# Side-chain changes in a nanobody designed against an ArsR-family transcriptional regulator

Target, an ArsR-family transcriptional regulator from Anoxynatronum: MPHNSDNTTMIQLQQAADLLKAMGHPVRLCILKRLTDRGVTNVQQLQHCLSVPQSTVSQHLAVLRNAGIIQGQRQGLEIHYQIIHPQVPALIHQLQLSMNDDSSP

Starting nanobody (VHH): EVQLQASGGGLVQPGGSLRLSCAASGITVSDVIMSWYRQAPGKQREVVATIYETGIIYYQDSVEGRFTISRDMAKNTVYLQMNSLKPEDTAVYFCNARDPARDDGLYWGQGTQVTVSS

Here is the predicted structure of the unmutated complex.
Amino acid sequence: MPHNSDNTTMIQLQQAADLLKAMGHPVRLCILKRLTDRGVTNVQQLQHCLSVPQSTVSQHLAVLRNAGIIQGQRQGLEIHYQIIHPQVPALIHQLQLSMNDDSSP
Amino acid sequence: EVQLQASGGGLVQPGGSLRLSCAASGITVSDVIMSWYRQAPGKQREVVATIYETGIIYYQDSVEGRFTISRDMAKNTVYLQMNSLKPEDTAVYFCNARDPARDDGLYWGQGTQVTVSS
């Protein structure tokens, strides 16, 4: 029968599953790709990527924030977000998402 | 009070090297997420390299293999060793710290200019 290592393994599997569930939406993947490439950024820059209302972006940011993936910081009238989960940038990189939106001023 | 002081920029020829330093006070560099960002003229600021408090490192694709981020705990300093520099690396470079335990835990250093030209 399992002992302490089996219990630890199940906890790690549940945490990984919860992370993937929180990431598992096209809007959230786009947000995470933008943050992975740009680092800290604001809601307006995330909207450009997605062509959705700001309220929709904000709803998905809340999901990512509540999952511990990103954190926001108020700077003046804006909130600036960045990925704080150390494994997420590598996960996003491995999905090989092509986004043709960052090359111009 | 948290302060980040970036230094080490300059003018170099293509293929050259520079080492940027970010000396921190008011935080411990191993307890927070430390990053180097850069901003070229007319471009948005972008992350170049990040070292998480766990020691996990992420590099932007265009610099991986050429740049190395590291920490010196005794000096409470983060470095960016930049080798094989290209004109495309020309930018103002900024260090950044994020303390995820604090709601107001995002800090920026002043920029240091890196110029790569013949």

The site spans a target strand carrying Q71 and Q73, the stretch from Q82 to P89, and the segment from T36 to V40. The nanobody's CDR3 meets the strand, CDR1 and CDR2 cover target I84 to P89, and framework Y37, Q44 and V47 lie against target R38 to V40. Numbering is sequential along each chain and follows no antibody scheme.

All structures and binding outcomes here are computed, not measured. Each design alters the working design, the best so far, and replaces it only if predicted binding improves. Changed positions always belong to the nanobody.

## T to S at position 54, G to W at position 105

Predicted binding is reduced, and no reliable pose emerges. T54 in CDR2 only grazes target P86, whereas G105 in CDR3 hydrogen-bonds to target Q73 through its backbone. A bulky indole may not fit where the loop runs so close to the target.

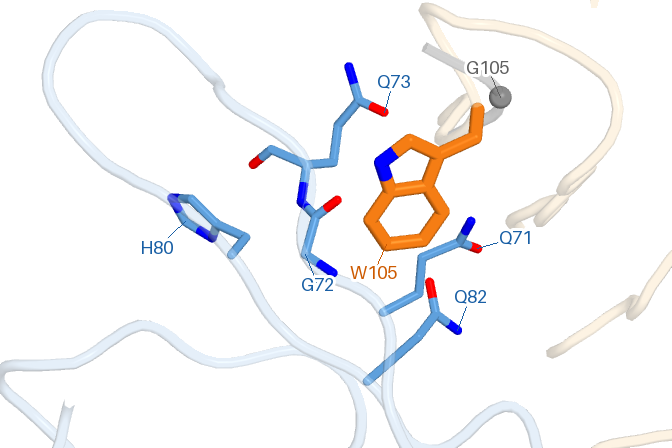
G to W at position 105, overlaid on the earlier pose near target Q71, Q73 and H80, with the old side chain gray, the new one orange and target residues blue. Only one of the repeated predictions is pictured each time, with dashes for its possible hydrogen bonds; the text counts only contacts that most of the models share.

## Y to S at position 52, R to L at position 98

This design underperforms in silico, with its placement uncertain. Y52 in CDR2 rests on target I84, H85 and P86, a surface too broad for serine to cover. R98 in CDR3 hydrogen-bonds to target Q71 and Q73, which leucine's side chain cannot do. Either loss could matter.

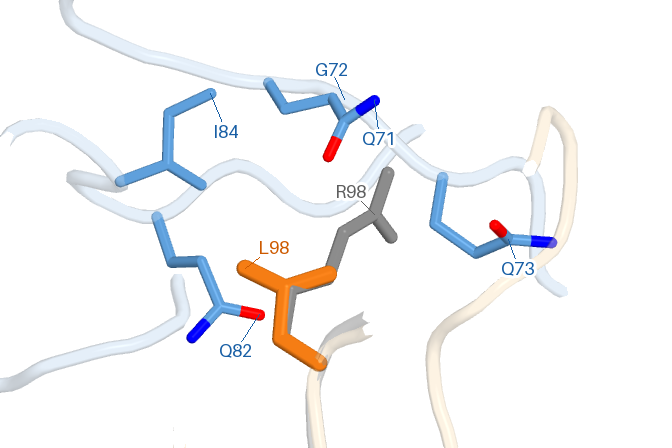
R to L at position 98, overlaid on the earlier pose near target Q71, Q73 and Q82.

## Y to D at position 52, R to S at position 102

Computed binding goes down, and the complex is poorly defined. R102 in CDR3 hardly reaches target Q71, so the likelier cause is replacing the Y52 ring with a short, charged group beside nonpolar target I84 and P86.

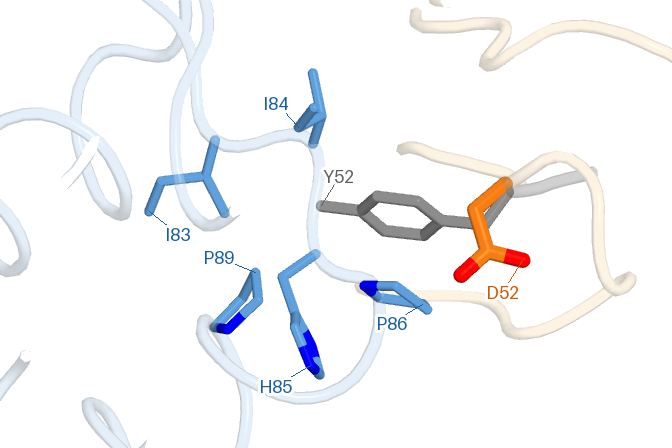
Y to D at position 52, overlaid on the earlier pose near target I84, H85 and P86.

## P to R at position 100, R to D at position 102

Predicted binding is improved, and this becomes the working design. R100 keeps the proline's backbone hydrogen bond to target Q71 and adds packing against target I84, plausibly through its long aliphatic stem. D102, like the arginine before it, only brushes target Q71. Nearby, nanobody R98 trades its hydrogen bond to target Q73 for one to the Q71 backbone. The two changes share the credit.

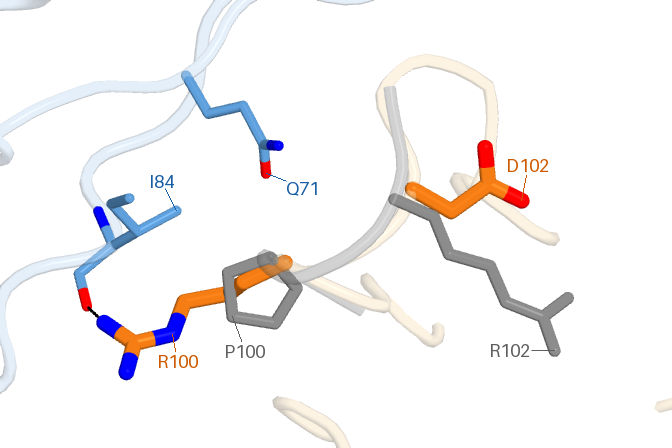
P to R at position 100 and R to D at position 102, with target Q71 and I84.

## Y to I at position 52, R to W at position 98

The design is predicted to bind far worse and has no dependable pose. Isoleucine is nonpolar but lacks the flat face that Y52 presents to target I84 through P86. Rigid tryptophan may also fit poorly between target Q71 and Q82, both hydrogen-bond partners of R98.

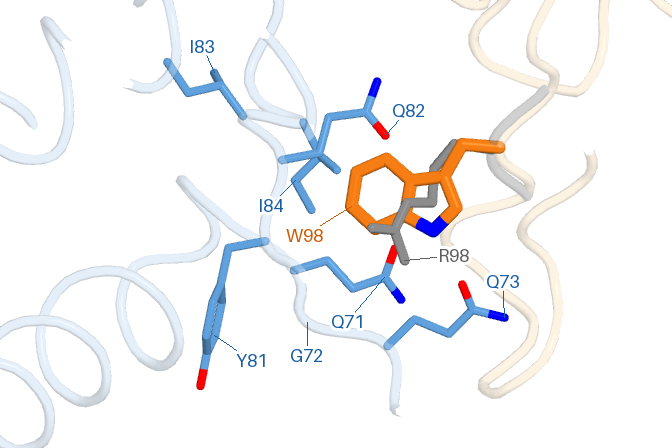
R to W at position 98, overlaid on the earlier pose near target Q71, Q82 and I84.

## I to H at position 33, R to S at position 98

Computed binding drops sharply, leaving the pose unresolved. I33 in CDR1 makes a hydrophobic contact with target I84, for which polar histidine is probably a poor substitute. Serine is likely too short to reach target Q71 and Q82 as R98 does.

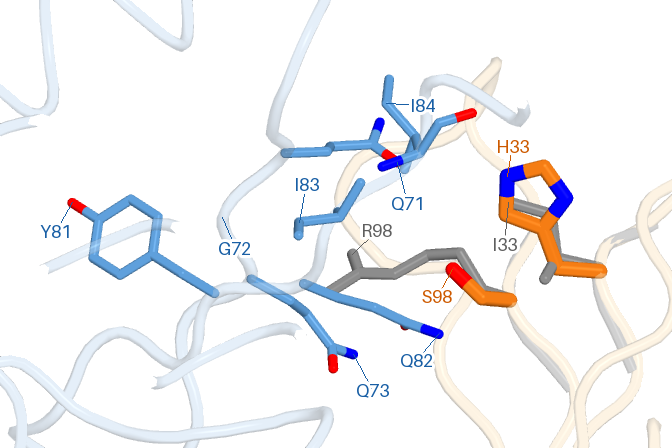
I to H at position 33 and R to S at position 98, overlaid on the earlier pose near target Q71, Q82 and I84.

## Y to K at position 52, L to I at position 106

Predicted binding is greatly reduced, with no clear docking arrangement. Lysine puts a flexible, charged chain where the Y52 ring covers target I84 and P86. L106 in CDR3 lies against target V40 and Q73. Its replacement is conservative, though the different branching could also contribute.

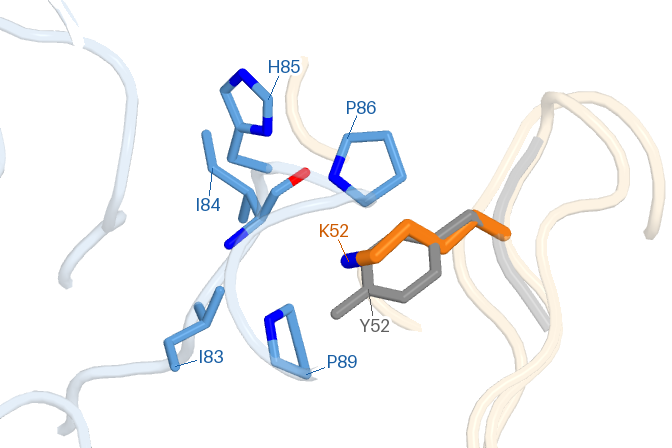
Y to K at position 52, overlaid on the earlier pose near target I84, H85 and P86.

## Y to A at position 52, R to L at position 98

This pair underperforms badly in silico and yields no trustworthy pose. Alanine removes the ring from target I84 through P86, while leucine gives up the hydrogen bonds to target Q71 and Q82. Both trials of L98 also alter Y52, so leucine's own effect is unknown.

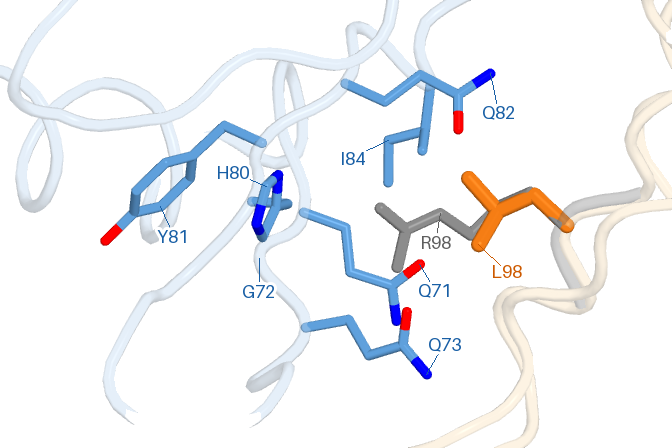
R to L at position 98, overlaid on the earlier pose near target Q71, Q82 and I84.

## Y to R at position 52, Y to E at position 58

Computed binding falls steeply, and the nanobody cannot be placed reliably. These CDR2 tyrosines cover neighboring surfaces: Y52 at target I84 to P86, and Y58 at target T36 and P89. Charged replacements probably suit this proline-rich patch poorly.

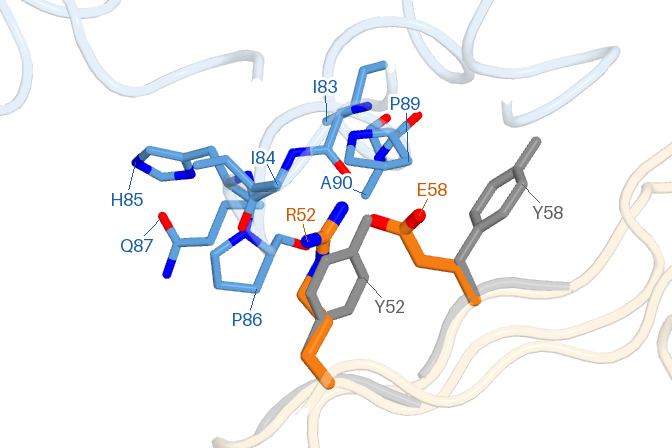
Y to R at position 52 and Y to E at position 58, overlaid on the earlier pose near target I84, P86 and P89.

## Y to S at position 58, R to M at position 98

The design outperforms the working design in silico, and both changes are carried forward. S58 keeps contact with target P89 but loses T36. M98 forgoes the arginine's hydrogen bonds, yet still lies against target Q71 and Q82 and adds Q73 and I84. This suggests that a long, flexible side chain can serve here without a charge, although the change is not isolated. The backbones of nanobody D99 and D102 gain hydrogen bonds to target Q73, while that of D104 loses one.

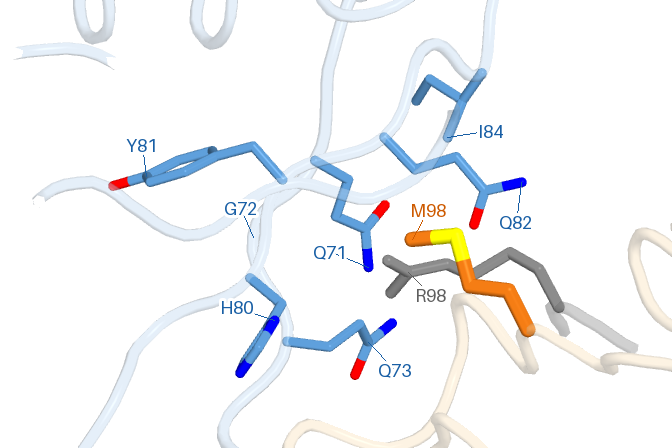
R to M at position 98, with target Q71, Q73, Q82 and I84.

## I to K at position 33, R to K at position 100

Predicted binding is much reduced, and the pose is uncertain. Both original residues contact target I84, and R100 also contacts target Q71. Lysine preserves the charge at position 100 but introduces one at position 33, which seems the more disruptive change beside a hydrophobic residue.

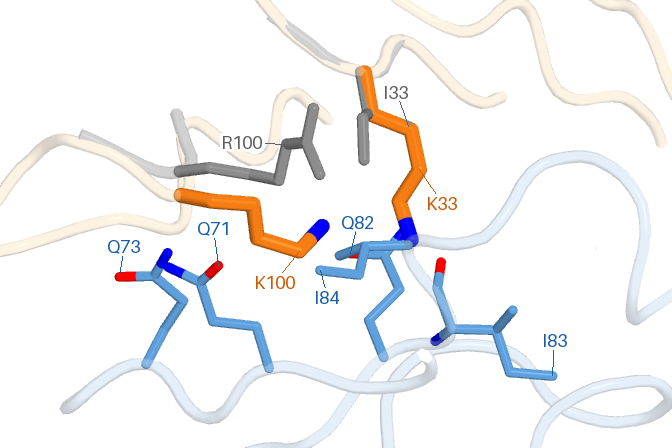
I to K at position 33 and R to K at position 100, overlaid on the earlier pose near target Q71 and I84.

## D to Y at position 99, D to R at position 104

This design is predicted to bind much worse. In CDR3, D99 hydrogen-bonds to target Q73 through its backbone, whereas Y99 merely skims target Q71 and Q73. D104 forms a salt bridge with target R74, but R104 holds no stable contact, consistent with repulsion between like charges.

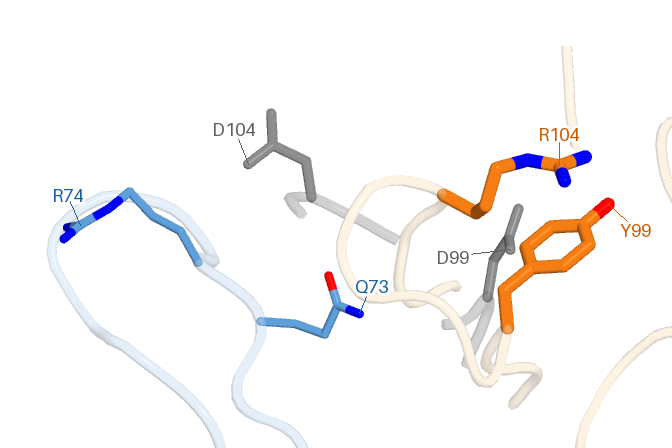
D to Y at position 99 and D to R at position 104, with target Q73 and R74.

## I to T at position 33, I to L at position 56

Computed binding goes down substantially, without a well-defined pose. Threonine offers target I84 less nonpolar surface than I33 does. Leucine keeps the hydrophobicity of I56 in CDR2 but changes the shape facing target P86. These contacts do not readily explain so large a loss.

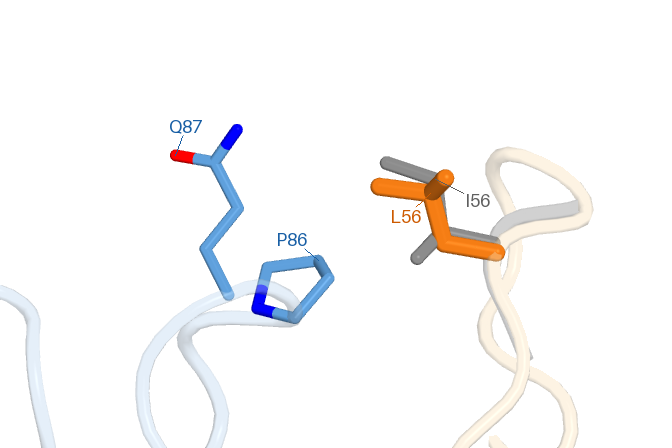
I to L at position 56, with target P86 and Q87.

## G to N at position 105, L to Q at position 106

Predicted binding is strongly reduced, and no convincing pose remains. The backbones of G105 and L106 hydrogen-bond to target Q73 and Q75, respectively, and the leucine rests on target V40 and H80. Asparagine may restrict a conformation open to glycine, while glutamine makes a hydrophobic contact polar.

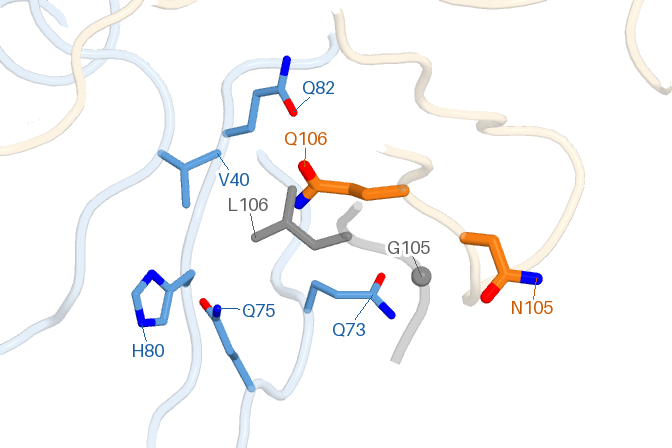
G to N at position 105 and L to Q at position 106, with target V40, Q73, Q75 and H80.

## S to Y at position 58, D to E at position 104

Computed binding goes up, making this the working design. Whereas S58 reaches only target P89, the restored tyrosine spreads across target T36, P89, A90 and H93. E104 retains the salt bridge to target R74, packs against that residue and adds a backbone hydrogen bond to target Q73. Nanobody D103 also gains a salt bridge to target R74. Glutamate's extra length may help the loop settle, but either change could drive the gain.

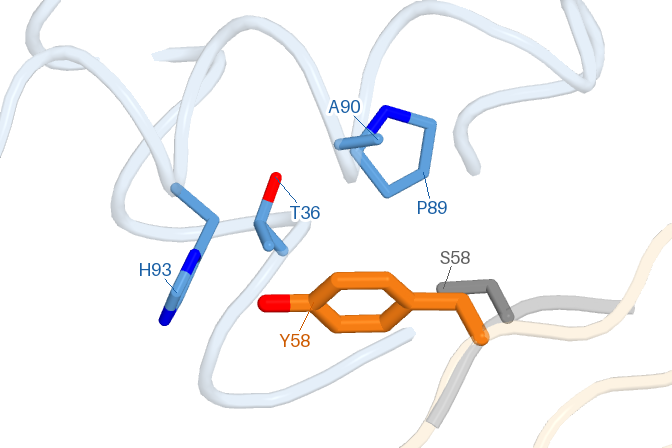
S to Y at position 58, with target T36, P89, A90 and H93.

## Y to S at position 58, D to E at position 103

Predicted binding is essentially unchanged, so the working design stays. S58 retains only target P89. E103 keeps the backbone pairing with target R74, but both it and E104 lose their salt bridges. Nanobody Y52 loses a hydrogen bond to the target I83 backbone, while the backbone of nanobody Y59 gains one to target H93. The contacts do not explain why these losses cost so little, but the ring at position 58 appears dispensable.

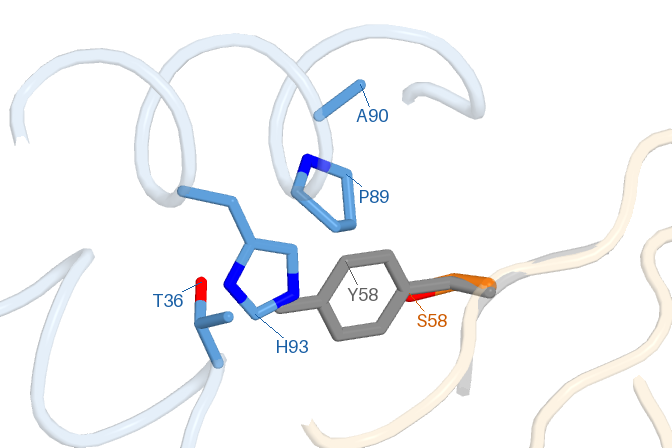
Y to S at position 58, with target T36, P89, A90 and H93.

## R to L at position 100, G to E at position 105

The design underperforms by a wide margin in silico, with no reliable placement. Leucine could in principle preserve R100's packing on target I84 and backbone hydrogen bond to target Q71. Suspicion falls more on glutamate, which adds bulk and charge where G105 approaches target Q73.

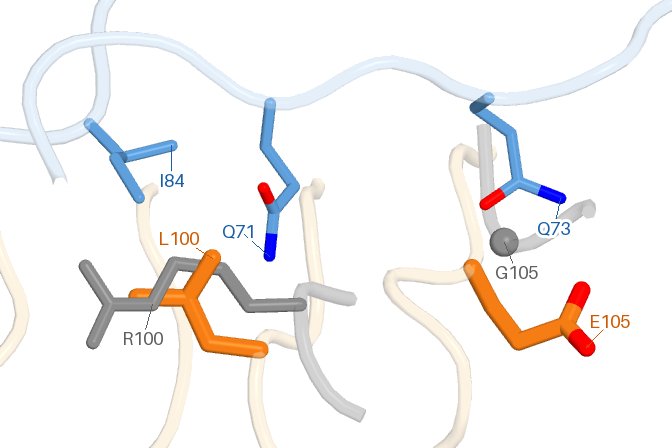
R to L at position 100 and G to E at position 105, with target Q71, Q73 and I84.

## S to L at position 35, Y to A at position 52

Predicted binding is far lower, and the complex is unresolved. S35 in CDR1 lies just within reach of target Q82, where leucine might crowd the interface. Alanine can supply neither Y52's packing on target I84 and P86 nor its hydrogen bond to the I83 backbone.

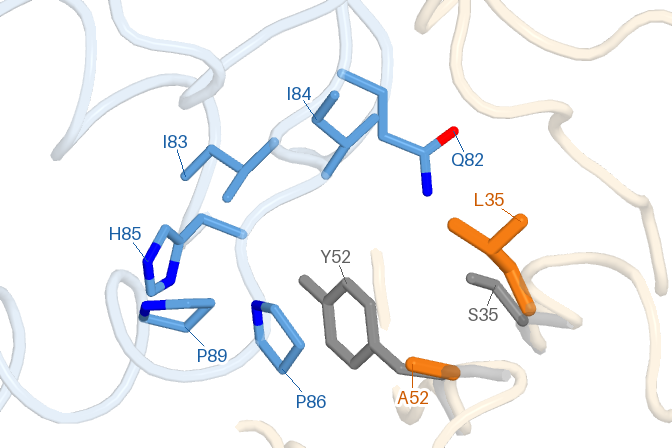
S to L at position 35 and Y to A at position 52, overlaid on the earlier pose near target Q82, I84 and P86.

## Y to M at position 52, G to M at position 105

This design is predicted to bind far worse, again without a dependable pose. Methionine is hydrophobic but lacks the ring and hydroxyl that Y52 offers target I83, I84 and P86. At position 105, it may obstruct the backbone's approach to target Q73.

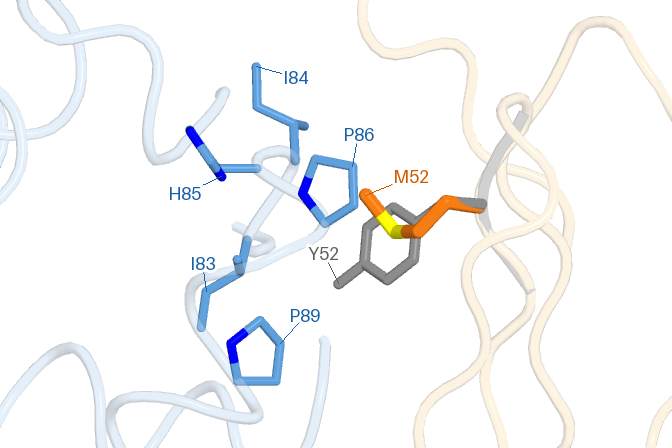
Y to M at position 52, overlaid on the earlier pose near target I83, I84 and P86.

## The resulting design and what the target favors

Best design overall: EVQLQASGGGLVQPGGSLRLSCAASGITVSDVIMSWYRQAPGKQREVVATIYETGIIYYQDSVEGRFTISRDMAKNTVYLQMNSLKPEDTAVYFCNAMDRADDEGLYWGQGTQVTVSS

It carries R to M at position 98, P to R at position 100, R to D at position 102 and D to E at position 104, all in CDR3. It is predicted to bind far better than the starting nanobody, with a confidently modelled interface.

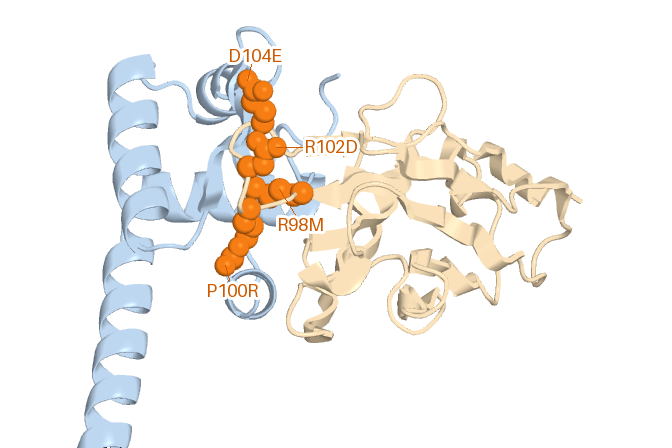
The whole final complex, with the target pale blue, the nanobody pale orange and side chains that differ from the start as orange spheres.

The predictions favor nonpolar cover over target I84 and P86, supplied by nanobody I33, Y52 and I56, with long side chains at positions 98 and 100 also reaching target I84. Along target Q71 to Q75, they favor a close-running CDR3 backbone, with glycine at position 105, an acidic residue at position 104 facing target R74, and L106 against target V40 and H80. Framework Y37, V47 and W108 complete the contact with target R38 to V40, although they were never varied. Position 58 accepts tyrosine or serine, and position 103 either acid.

Every design that replaces I33, Y52 or G105 is predicted to bind worse, as is the one placing a positive charge at position 104. Because changes always come in pairs, these are patterns and not isolated effects. On that evidence, the predictions favor keeping those three residues and avoiding a basic side chain opposite target R74.